# Fitting a minibinder to a Helicobacter OB domain

A surface that mixes oily side chains with charged ones poses a double problem: a binder has to cover the first kind without stranding the second away from water or an opposite charge. This site on the transport-associated OB type 1 domain-containing protein from Helicobacter had that mixture, with leucines, isoleucines and methionines lying among lysines and glutamates.

Target sequence: MNKIEGNLVALDSLLEISRLKVVAGDKVFFVLLLEQSLKDFMQKPLTLSFKENNILVAKKIQGAQNVFKSSILKIEEDTLFMRLSLECKEAKGGKIHALVPKNEELRELKEVDWCVLESEIMVIF

Starting 88-residue minibinder: NKDAHLIKDFRDRNGNKVHIEIVQINGVVTVTVTSSDPDFDPEIEITKDFDGNVEIFITVLRDGKITAPRFFVIDDEGDVFKKFVPYN

All structures and shifts in binding described here were computed, and none was checked by experiment. Each mutant was made from the parent sequence, meaning the best design up to that point.

## F to M at position 81

F to M at position 81 left the binder's predicted hold about as it was. On binder strand 7, F81 had touched a broad target patch including M1, K3, S49, M122 and I124, whereas methionine kept only M122 and I124. The ring's wider coverage seemed dispensable, but the mutation was not adopted.

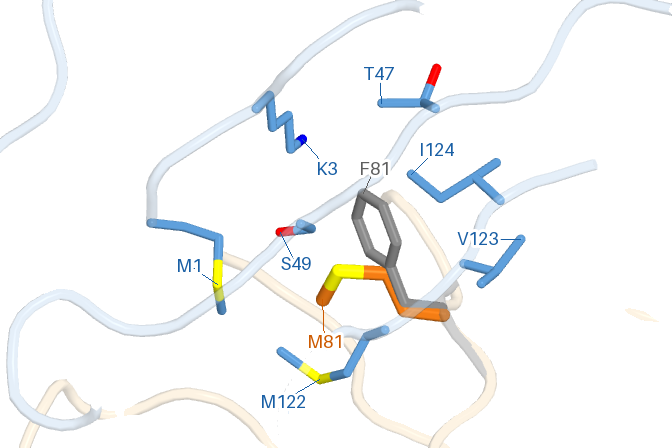
F to M at position 81 near target M122 and I124, with the old side chain gray, the new one orange and target residues blue. The close-ups each come from a single predicted structure, whose polar contacts are dashed; the description keeps to bonds found in a majority of the models.

## V to I at position 73

The binding prediction for V to I at position 73 was a large loss. Both side chains rested against target M122 from binder strand 6, so the contacts did not explain it. There may have been too little room for an extra carbon, and valine stayed.

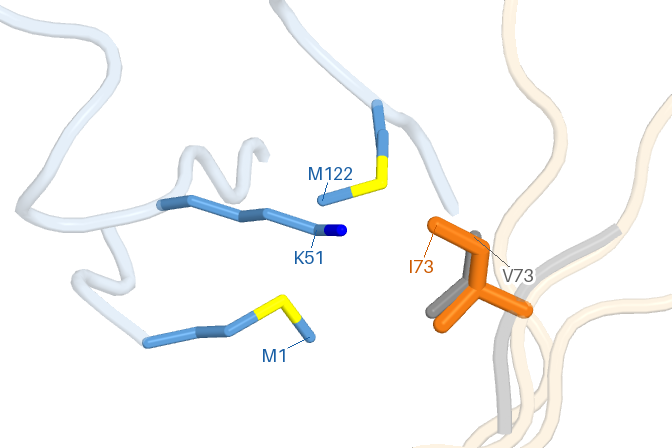
V to I at position 73, with target M1, K51 and M122.

## D to H at position 75, K to E at position 83

D to H at position 75 with K to E at position 83 sharply reduced predicted engagement, and both were discarded. Binder D75, on strand 6, had formed a salt bridge with target K3, as had binder K83, on strand 7, with target E120. The mutant could not be placed reliably, though removing one charge and reversing the other plausibly spoiled both pairings.

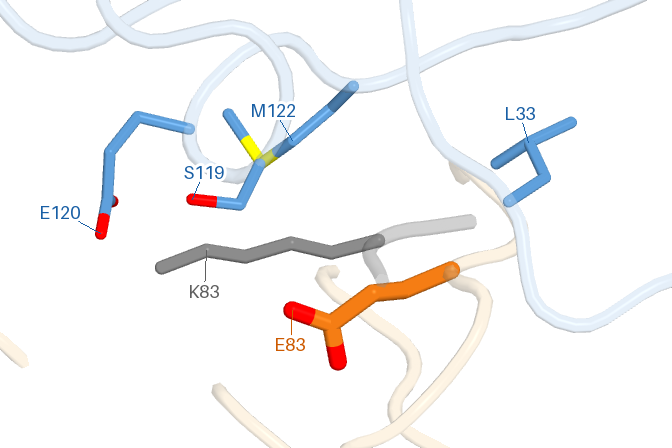
K to E at position 83, overlaid on the parent's pose near target E120 and M122.

## R to Q at position 13, D to G at position 75

With R to Q at position 13 and D to G at position 75, predicted recognition was poorer. The binder's loop residue R13 had paired with target E16, and its D75 with target K3. The neutral replacements lost both salt bridges, either of which could have mattered, and neither mutation was kept.

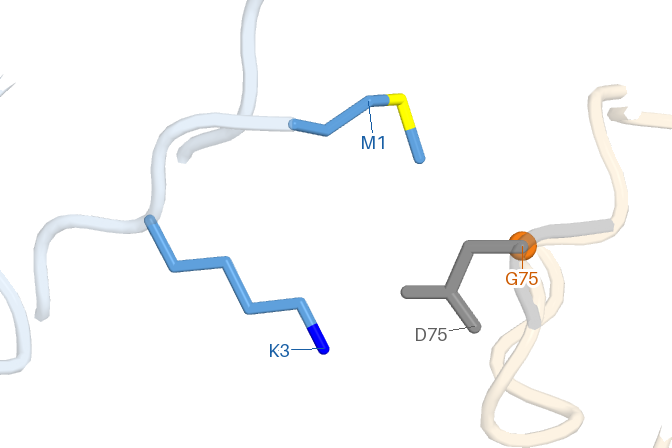
D to G at position 75, with target M1 and K3.

## E to I at position 77

E to I at position 77 loosened the modelled hold. From a binder loop, glutamate had bridged to target K3 and K92, while isoleucine only grazed K3. An oily group was probably a poor partner for these positive charges, and glutamate remained.

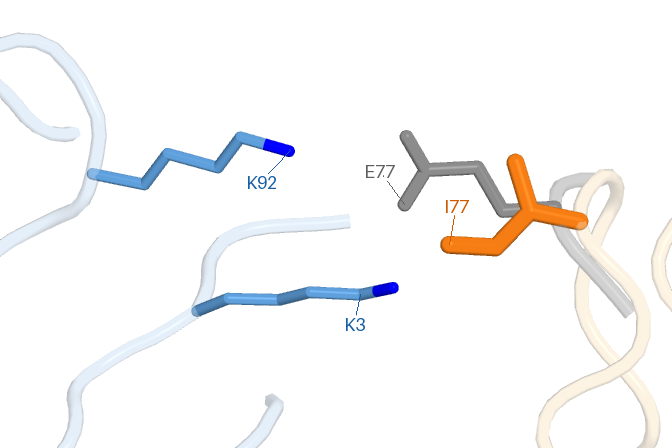
E to I at position 77, with target K3 and K92.

## K to Q at position 82

The prediction for K to Q at position 82 was a gain in binding, and this mutant became the parent sequence. Glutamine preserved the backbone hydrogen bond from binder strand 7 to target V123, while also lying against target L33 and hydrogen bonding to target E35. Its neutral amide may have suited this partly oily spot better than a full charge. Elsewhere, binder R70 gained a salt bridge to target E35.

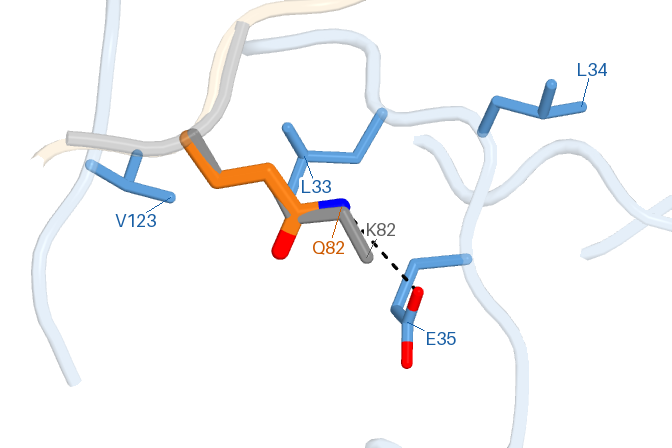
K to Q at position 82, with target L33, E35 and V123.

## K to N at position 8, K to S at position 83

Combining K to N at position 8 with K to S at position 83 reduced computed engagement. The shorter, neutral residues gave up salt bridges from binder strand 1 to target E35 and from strand 7 to target E120. New contacts from binder R70 and F71 to target L34 apparently failed to compensate, and the pair was dropped.

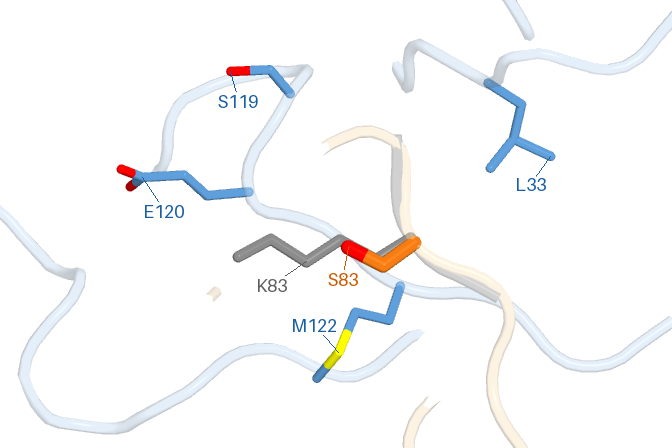
K to S at position 83, with target E120 and M122.

## K to V at position 83, F to W at position 84

With K to V at position 83 and F to W at position 84, predicted recognition was far poorer, so the parent sequence stood. Binder F84, in a loop, had nestled among target I17, L32, L33, L34 and S119. No dependable arrangement emerged for the mutant, although valine could not have reproduced lysine's salt bridge to target E120.

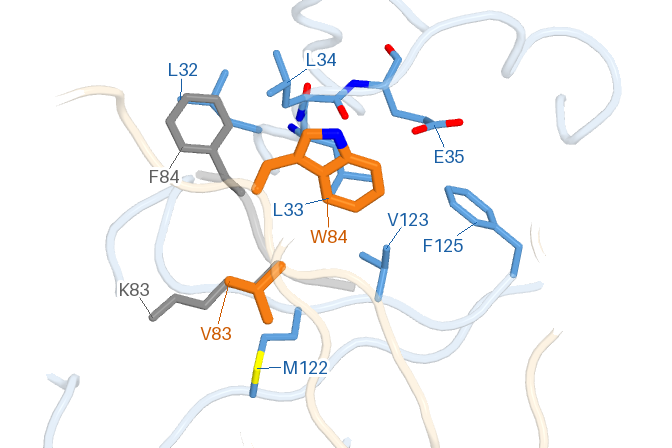
K to V at position 83 and F to W at position 84, overlaid on the parent's pose near target L32, L33, L34 and M122.

## F to W at position 84

F to W at position 84 alone left the expected hold essentially unchanged and was not adopted. Tryptophan met the same largely hydrophobic target residues as phenylalanine, suggesting room for either aromatic group. This pointed to the valine, or the combination, as the previous mutant's problem.

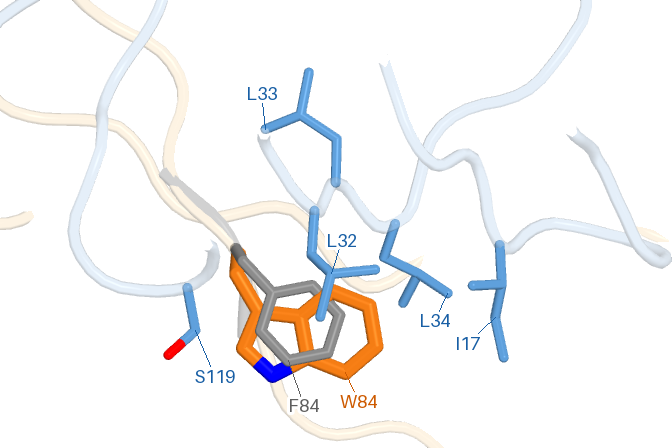
F to W at position 84, with target I17, L32, L33, L34 and S119.

## P to E at position 69, F to M at position 81

P to E at position 69 with F to M at position 81 brought a predicted gain, and both were carried forward. On binder strand 6, proline had leaned on target L34, which glutamate hardly reached. Methionine covered target S49, M122 and I124, a smaller patch than the ring had. These thinner contacts did not explain the gain. Methionine alone had made little difference earlier, but in a different parent sequence, so the credit remained unassigned.

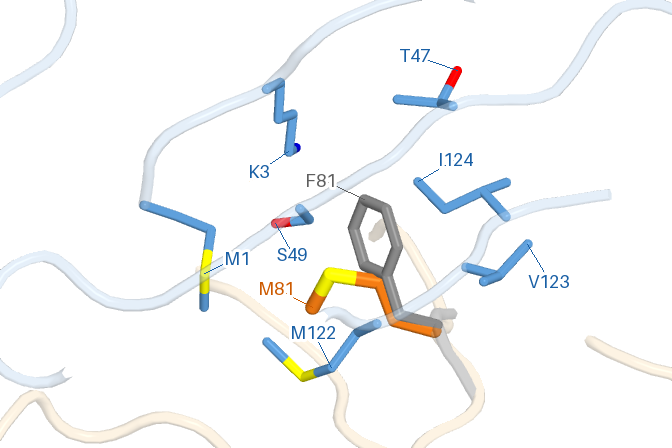
F to M at position 81, with target S49, M122 and I124.

## M to F at position 81, V to L at position 85

M to F at position 81 with V to L at position 85 lowered modelled engagement and was set aside. Phenylalanine recovered its broad footprint, while leucine in the binder loop lost most of valine's contact with target L34. Either mutation could have been responsible.

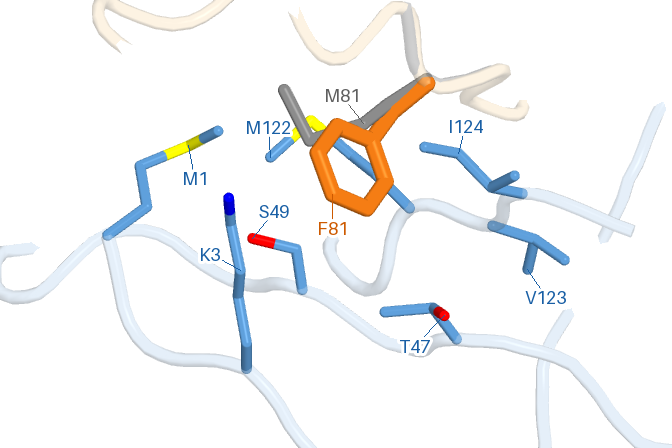
M to F at position 81, with target M1, K3, M122 and I124.

## D to N at position 75

D to N at position 75 left the predicted hold looser, so aspartate stayed. Asparagine, similar in size but uncharged, lost the salt bridge to target K3, which suggested that the charge itself mattered. Binder M81 also lost contact with target S49, as did binder F84 with target I17.

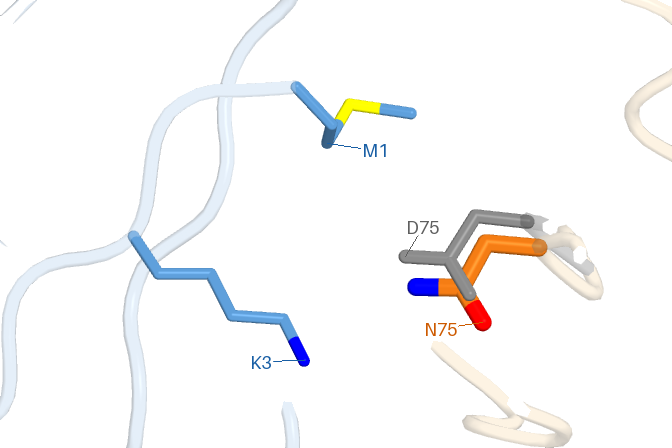
D to N at position 75, with target M1 and K3.

## D to N at position 75, K to R at position 83

The computed result for D to N at position 75 with K to R at position 83 was a large loss, and neither was retained. Arginine still paired with target E120, but the bridges from binder D75 to target K3 and from binder E77 to target K92 were gone. The drop exceeded that for asparagine alone, suggesting that the bulkier arginine was an imperfect substitute in this background.

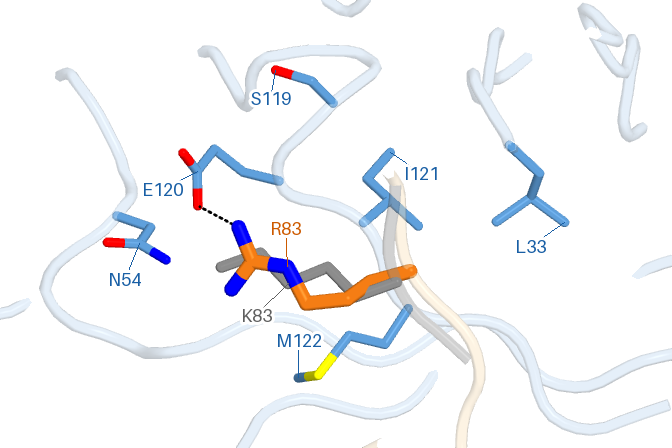
K to R at position 83, with target N54, E120 and M122.

## L to K at position 6, Y to Q at position 87

With L to K at position 6 and Y to Q at position 87, predicted recognition improved, and both entered the parent sequence. On binder strand 1, leucine had made no lasting target contact, and lysine just brushed target F125. In the binder's terminal loop, tyrosine had skimmed target I17, whereas glutamine skimmed target L34. Such faint contacts left the gain unexplained.

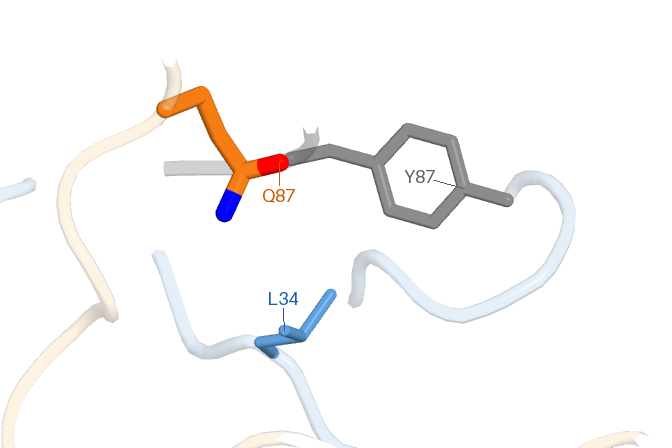
Y to Q at position 87 near target L34, with the earlier binder overlaid on the new pose.

## V to K at position 73, V to I at position 80

V to K at position 73 with V to I at position 80 made the modelled hold far looser and was rejected. Lysine still touched target M122 but brought positive charge close to target K51, which lost its salt bridges to binder D49 and E55. On strand 7, either residue at position 80 only grazed target V123 and I124. Repulsion was a plausible cause, though neither mutation was tested alone.

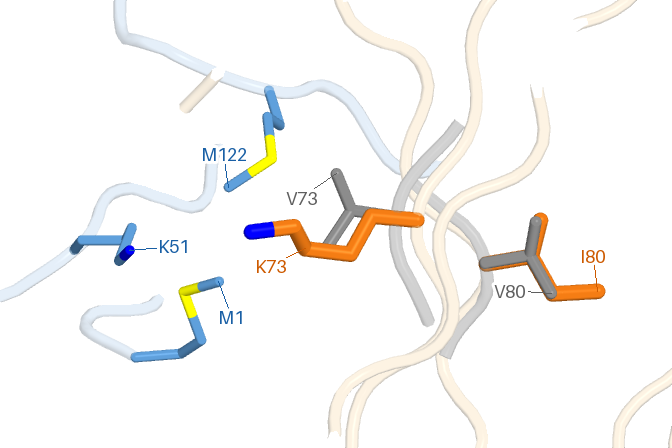
V to K at position 73 and V to I at position 80, with target M1, K51 and M122.

## R to Y at position 11

R to Y at position 11 gave predicted engagement comparable to the parent sequence and was not kept. Arginine on binder strand 1 had scarcely reached target Q36, and tyrosine found no consistent partner, so there was probably little to lose.

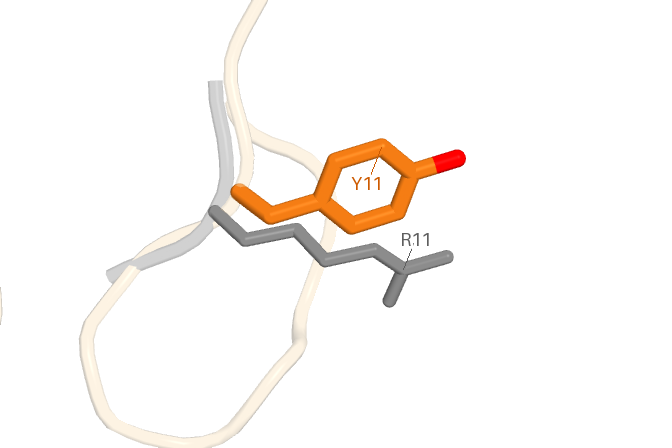
R to Y at position 11, with no target residue near enough to draw.

## What the predictions favored

The best design had this sequence: NKDAHKIKDFRDRNGNKVHIEIVQINGVVTVTVTSSDPDFDPEIEITKDFDGNVEIFITVLRDGKITAERFFVIDDEGDVMQKFVPQN

Its predicted binding was far better than the starting design's, with a confidently modelled interface. It carried L to K at position 6, P to E at position 69, F to M at position 81, K to Q at position 82 and Y to Q at position 87. Only the mutation at position 82 was shown to help the prediction on its own.

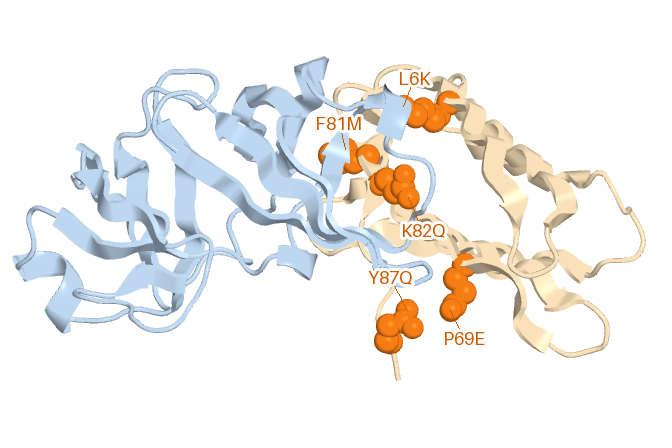
The final complex, with the target pale blue, the binder pale orange and side chains that differ from the start as orange spheres.

The predictions favored a binder strand hydrogen bonded to the backbone of target V123, with glutamine at position 82 also reaching target L33 and E35. Around it they favored hydrophobic side chains: a compact valine at 73 against target M122, methionine at 81 over target M122 and I124 (phenylalanine was comparable in the direct test), and an aromatic residue at 84 beside target I17, L32 and L33.

The favored charges complemented the target's. Binder D75, E77 and D79 gathered around target K3, binder D49 and E55 faced target K51, and binder K83 paired with target E120. Binder K8 and R70 met target E35, and binder R13 met target E16. The predictions argued against neutralizing position 75 or 77 and against enlarging position 73. Every mutant that replaced binder K83 also fared worse, though each carried a second mutation.